The starting design is a nanobody of 122 residues, set against a DUF3783 domain-containing protein from Coriobacteriales so that its three CDR loops and part of its framework meet the target.

Target sequence: MPCAVLWGLPSDGEKGASVRAILHDMGVVTRTVTPEHLGDTAGACARLAGFRPAPMPYTGPSPECEEFVLLCGLSDAQVDEYLEKSREAGCVVPHKALLTKINRTWPLNLLMKAVVEEHERLN

Starting design: QVQLQESGGGLVQAGGSLRLSCAASGNISNIYSMGWYRQAPGKEREFVASILRRGSTIYADSVKGRFTISRDNAKNTVYLQMNSLKPEDTAVYYCAVGLKGDRRSFGSKDYWGQGTQVTVSS

Predicted starting complex, target first:
């Protein structure tokens, strides 16, 4: 089942509600990350089979990104649809990633850091 | 579009060391991570270590302190120095690279090597 892991997008906020409305209309389940779970792997945050929460709560620094979206199990067409609809609705989240077989094994906070670093790089 | 060439596997006695290498070629400008995974017979492939473009490293708990991942960006090569090897480290080791992707989204595609056998005898 496709899902989206959300950080910094509270469901009672206008942007968080808009992002969720788009995803839910597309049949994508949303999952909210809380600060104590930022050390869980991205796969655990997405609740993939065989991935378990970290044994200790996260105590590291807050992520540099204020908002984050991790898209899990969406087809290419679904990713394109989400991006288009979020742009049309004015709720674009700049820091975002697709869950892969590689990054699902990384602590979520480190995946967020990698995305911020790559977003800022000028090639 | 990315090609991976692994080397350095083999047979070693417990307590010994091996160094794995994996060179990436092809469309390599979008690589954000290079790393290693392993699969023992009858088990699922498991994460070993990764290194990001800016040098941040991630290790599985079972190898931390014994294995060191490093990266030569000029050669697009990742290395895994494996020290204090145990029979439990016996597996096929796979090089893996993650691309940042073309959809303004991080993580659009992964490439995997063919694997190299590491066997640690007691």
């Amino acid at each position: 089942m496709p899902c989206a892991v959300l950080w910094g997008l509270p469901s009672d906020g206008e942007k968080g509600a808009s992002v969720r409305a788009i995803l839910h209309d597309m049949g994508v389940v949303t999952r909210t990350v809380t600060p104590e779970h930022l050390g869980d792997t991205a796969g655990a945050c997405a609740r993939l089979a065989g991935f378990r929460p970290a044994p200790m709560p996260y105590t590291g620094p807050s992520p540099e990104c204020e908002e984050f979206v991790l898209l899990c199990g969406l087809s290419d067409a679904q990713v394109d649809e989400y991006l288009e609809k979020s742009r049309e609705a004015g709720c674009v989240v700049p820091h975002k990633a697709l869950l892969t077989k590689i990054n699902r094994t990384w602590p979520l906070n480190l995946l967020m850091k990698a995305v911020v670093e790559e977003h800022e790089r000028l090639n | 579009q990315v090609q991976l060439q692994e080397s350095g596997g083999g047979l070693v006695q417990a307590g010994g060391s091996l160094r794995l290498s994996c060179a990436a070629s092809g469309n390599i400008s979008n690589i954000y991570s290079m790393g290693w995974y392993r699969q023992a017979p009858g088990k699922e492939r498991e994460f070993v270590a990764s290194i990001l473009r800016r040098g941040s490293t991630i290790y599985a708990d079972s190898v931390k302190g014994r294995f060191t991942i490093s990266r030569d960006n000029a050669k697009n090569t990742v290395y895994l120095q494996m020290n204090s090897l145990k029979p439990e480290d016996t597996a096929v080791y796979y090089c893996a690279v993650g691309l940042k992707g073309d959809r303004r989204s991080f993580g659009s595609k992964d490439y995997w090597g063919q694997g190299t056998q590491v066997t640690v005898s007691s």

All structures and outcomes described here are computed predictions, and none has been measured. Numbering runs sequentially along each chain, without an antibody scheme.

Binder Y32, S33, S50, L52 and I58 surround target W106, while binder Y37, A96, D110 and W112 gather around target I102. In CDR3, F106 forms backbone hydrogen bonds with a target strand at K96 and L98. This design is the first parent sequence, and a mutant replaces the parent only by improving on it.

The first substitution is R to V at position 103, in CDR3, where the arginine forms salt bridges with target D76 and D80. The mutant is predicted to bind far worse. It cannot be placed reliably on the target, so no contacts explain the loss, but a β-branched residue may suit this loop poorly.

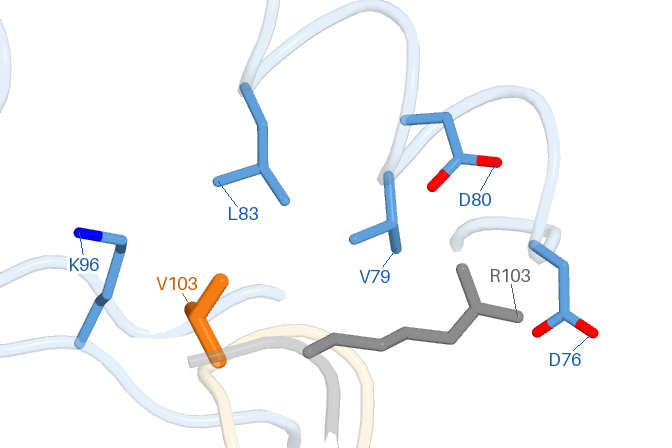
R to V at position 103, with the old side chain gray, the new one orange, and target D76, V79, D80, L83 and K96 blue. Throughout, dashed lines are the polar contacts of just the one model drawn; some don't hold up in repeat predictions, and the text doesn't count them.

R to I at position 103 replaces the same partner of target D76 and D80. This mutant is far inferior by the score, and its placement is uncertain. Isoleucine is also hydrophobic and β-branched, which fits the same inference.

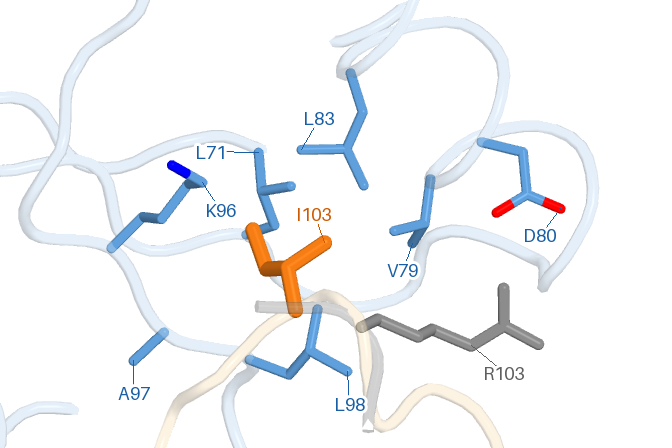
R to I at position 103, with target V79, D80, L83 and L98.

The next mutant alters CDR1, with Y to I at position 32 and S to M at position 33. Both old residues touch target W106, and the tyrosine also meets target E118. Predicted binding is worse. Binder I32 keeps only the contact with target E118, while M33 lies against target I102 and W106. Methionine may crowd this patch, but the substitutions cannot be judged separately.

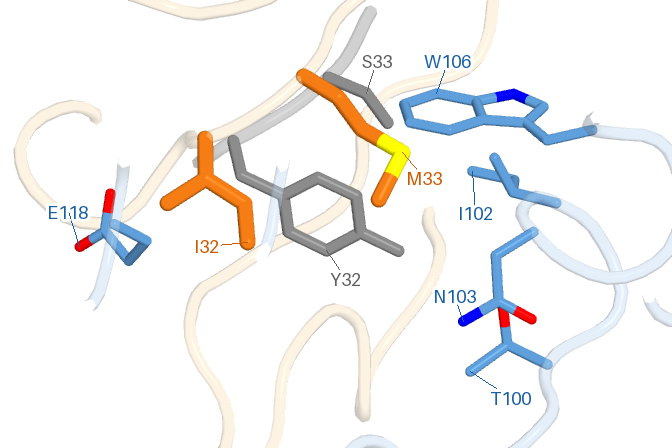
Y to I at position 32 and S to M at position 33, with target I102, W106 and E118.

With R to H at position 103, the arginine that pairs with target D76 and D80 is exchanged again. The score is essentially unchanged, and the parent sequence stays. Histidine makes no lasting contact with the target, so these salt bridges appear dispensable. The trouble with valine and isoleucine more likely lies in their own shape or hydrophobicity.

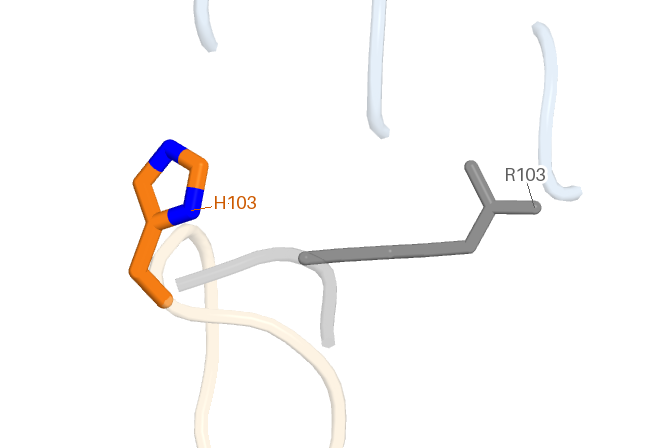
R to H at position 103, with the old binder laid onto the new pose and no target residue near enough to draw.

S to G at position 56 comes with D to R at position 110. The serine, in CDR2, only grazes target K113. The aspartate, in CDR3, hydrogen-bonds to target T100 and the backbone of K101 and I102. The pair is predicted to bind far more weakly, with no dependable binding geometry. A long cation probably cannot replace a short hydrogen-bond acceptor, though the glycine may contribute.

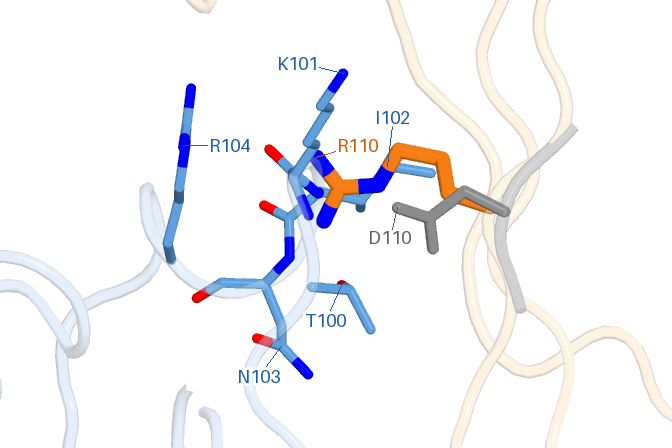
D to R at position 110, laid onto the parent's pose, with target T100, K101 and I102.

Another mutant combines R to K at position 53 with D to T at position 110. The CDR2 arginine forms a salt bridge with target E118 and rests against the like-charged R121, while the aspartate holds the target from T100 to I102. By the score, the result is far inferior. No trustworthy complex emerges to show which loss matters.

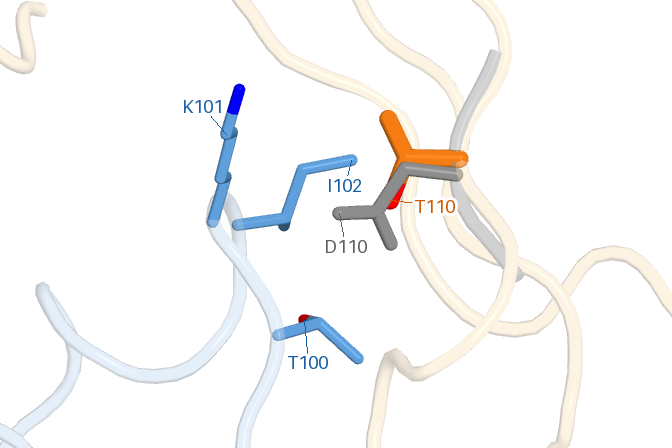
D to T at position 110, laid onto the parent's pose, with target T100, K101 and I102.

R to K at position 53, made alone, isolates the arginine beside target E118 and R121. This mutant is predicted to bind worse. Lysine merely brushes target E118, and binder S105 loses contact with target L98, suggesting that arginine's reach matters beyond its charge. The drop is smaller than for the preceding pair, so threonine at position 110 probably adds harm of its own.

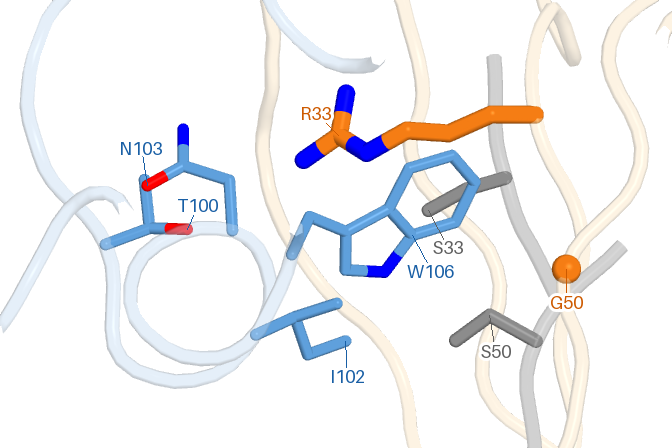
S to R at position 33 and S to G at position 50, with target T100, I102, N103 and W106.



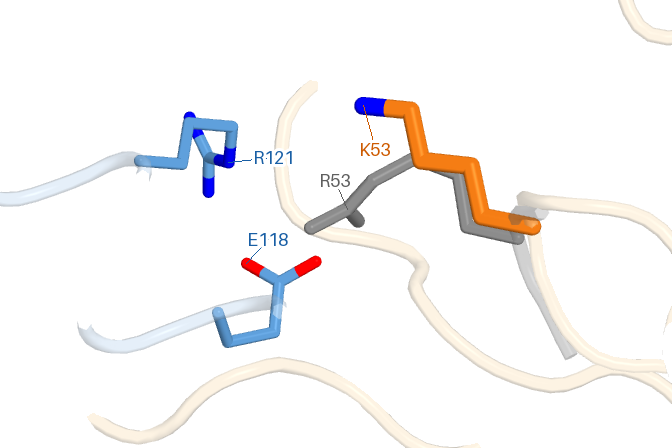
R to K at position 53, with target E118 and R121.

S to L at position 50 enlarges a CDR2 residue that touches target W106. Binding is predicted to be far weaker, and the nanobody finds no convincing placement. There may be too little room for leucine beside the indole ring. A mutant tried just before the lone lysine substitution, S to R at position 33 with S to G at position 50, replaces both serines that touch target W106. It too is far inferior by the score and cannot be placed reliably, perhaps through crowding by arginine or loosening by glycine.

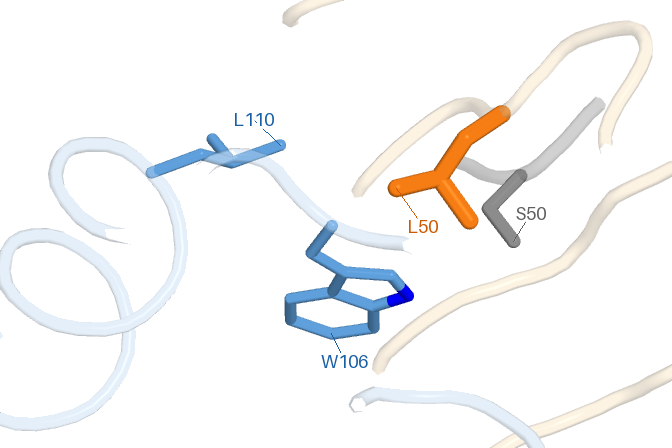
S to L at position 50, with target W106 and L110.

R to L at position 53 and D to F at position 110 put hydrophobic groups in place of the partners of target E118 and of target T100 to I102. The mutant is predicted to bind far worse. Its contacts cannot be trusted, but losing polar interactions at both sites is a plausible cause.

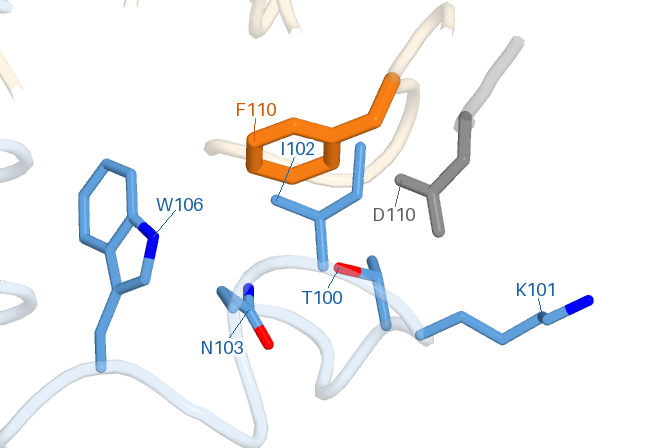
D to F at position 110, with target T100, K101, I102 and W106.

Y to Q at position 32 removes the CDR1 ring that lies against target W106 and E118. The mutant is far superior by the score and becomes the parent sequence. Glutamine only skims target E118. Elsewhere, binder R103 gains contact with target V79, binder K100 no longer sits near the like-charged target R121, and binder Y37 loses its hydrogen bonds to target I102 and T105. Removing the ring may let the nanobody settle differently, although these contacts do not clearly explain so large a gain.

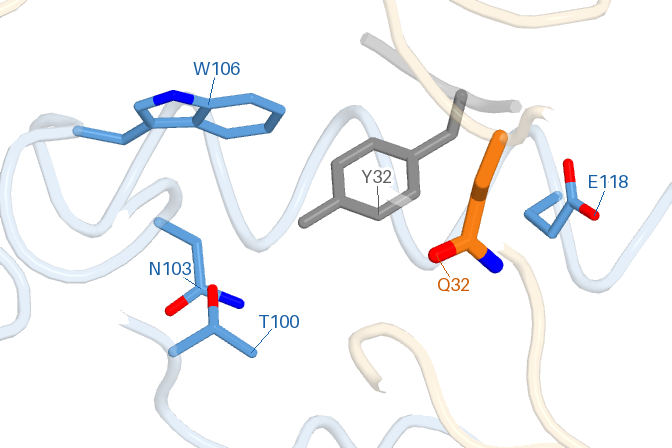
Y to Q at position 32, with target T100, N103, W106 and E118.

G to E at position 98 and G to R at position 107 add side chains to CDR3. The first glycine lightly touches target I102, and the second grazes target L98, T100 and N103. This mutant is predicted to bind more tightly, and both substitutions join Q32 in the parent sequence. Binder R107 lies against target L98 and forms salt bridges with target D76 and D80, as binder R103 lets go of D76. Binder E98 has no persistent target contact. The arginine seems the likelier contributor, but neither substitution is tested alone.

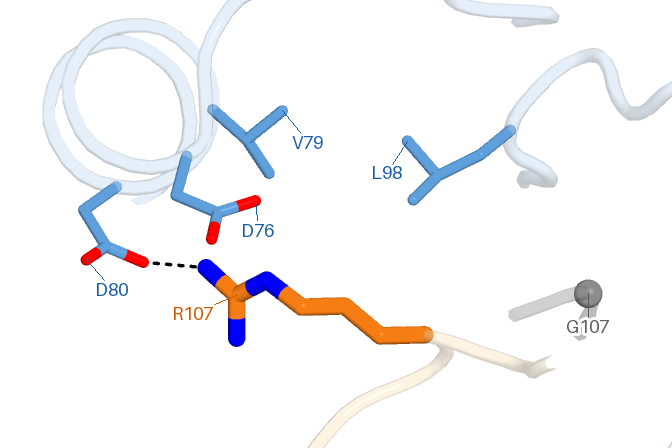
G to R at position 107, with the old binder laid onto the new pose and target D76, V79, D80 and L98.

I to T at position 58 changes a CDR2 side chain that now nestles against target W106, L110 and A114. Predicted binding is far worse. Threonine reaches only target L110, and binder F47 loses target P107 and L110. A smaller, polar residue probably covers this hydrophobic surface poorly, and a regained salt bridge from binder R53 to target E118 does not compensate.

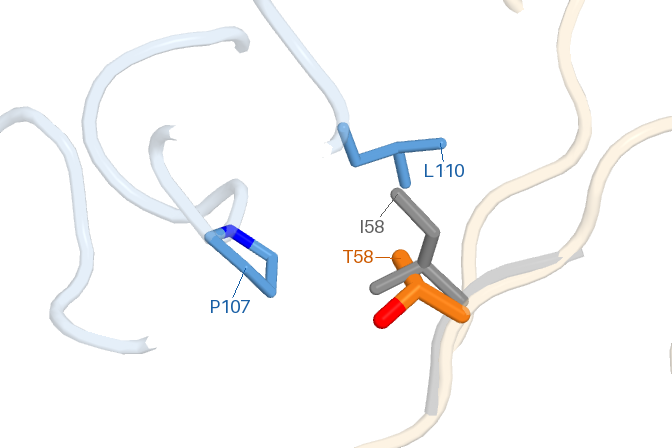
I to T at position 58, with the old binder laid onto the new pose and target P107 and L110.

S to Y at position 56 is paired with V to W at position 97. In this parent sequence the serine touches target E117, and the CDR3 valine just reaches target I102. The mutant is inferior by the score. Tyrosine keeps contact with target E117 and hydrogen-bonds to target K113, while tryptophan still scarcely meets I102. The cost may come from the added bulk, or from binder R54 now lying near the like-charged target R121.

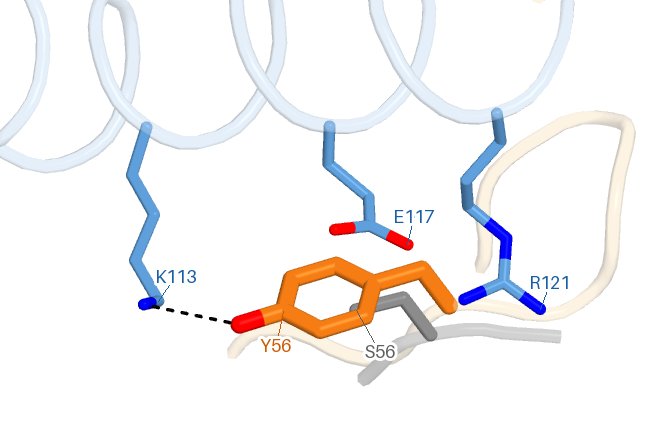
S to Y at position 56, with target K113, E117 and R121.

F to L at position 106 trims a CDR3 residue that now contacts target V79, L83, K96, A97 and L98. The mutant is predicted to bind better and becomes the parent sequence. Leucine retains target L83, K96 and L98, and binder R107 now also presses against target D76. The smaller side chain may fit more easily between helix and strand, despite touching less.

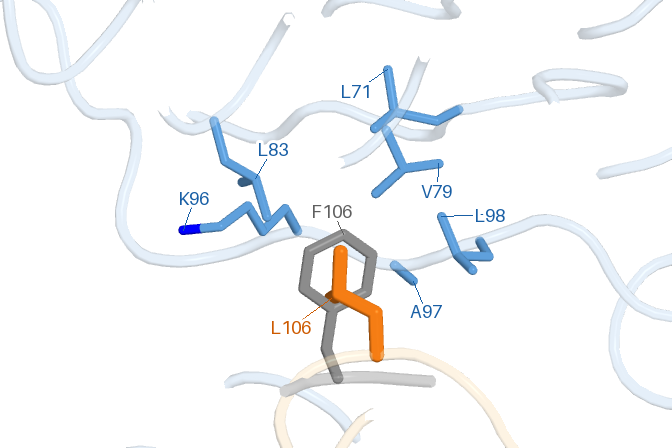
F to L at position 106, with target V79, L83, K96 and L98.

R to F at position 107 replaces an arginine that forms a salt bridge with target D76, hydrogen-bonds to the backbone of target L74 and lies against target L98. The prediction is for far weaker binding. Phenylalanine still touches target D76 and L98 but makes neither polar interaction, which suggests that filling the space is not enough.

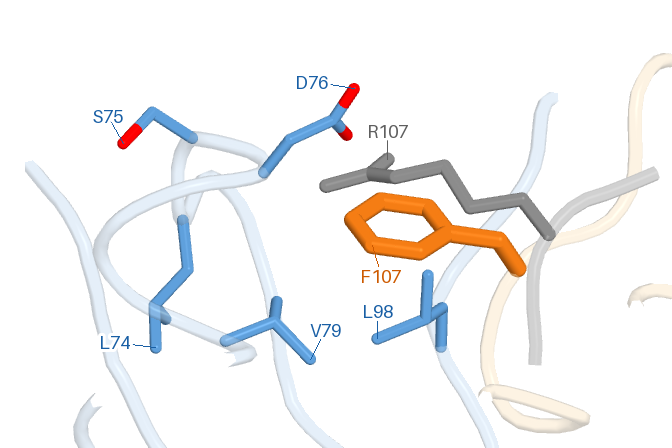
R to F at position 107, with target L74, D76 and L98.

The best design overall carries Y to Q at position 32, G to E at position 98, F to L at position 106 and G to R at position 107. It is predicted to bind far better than the start, and its interface is modelled with confidence.

Final design: QVQLQESGGGLVQAGGSLRLSCAASGNISNIQSMGWYRQAPGKEREFVASILRRGSTIYADSVKGRFTISRDNAKNTVYLQMNSLKPEDTAVYYCAVELKGDRRSLRSKDYWGQGTQVTVSS

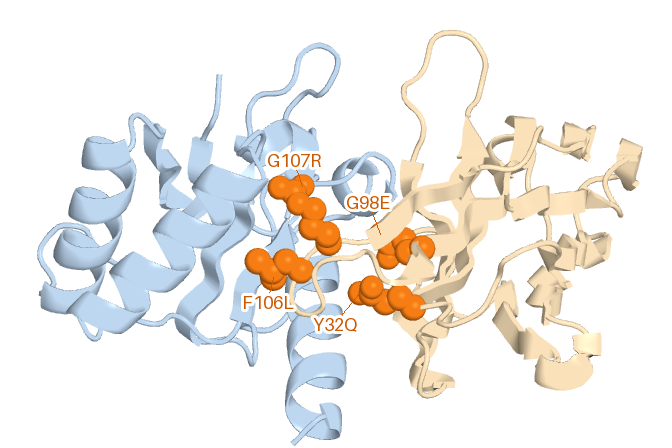
The final complex, with the target pale blue, the binder pale orange and the side chains that differ from the start as orange spheres.

The predictions favor a binder that covers the target's hydrophobic surface, with binder F47 and I58 on target W106 and L110, and binder Y37, A96 and W112 around target I102. In CDR3 they prefer leucine to phenylalanine at position 106, against target L83 and L98, and they favor arginine at position 107, facing target D76. Glutamine is much preferred to tyrosine at position 32, and a small serine suits position 50. Aspartate at position 110 appears worth keeping, though it is only ever changed alongside another residue. The choices to avoid are bulk beside target W106 at position 50 and perhaps 33, lysine at position 53, a small polar residue at position 58, β-branched hydrophobic residues at position 103, and an uncharged ring at position 107.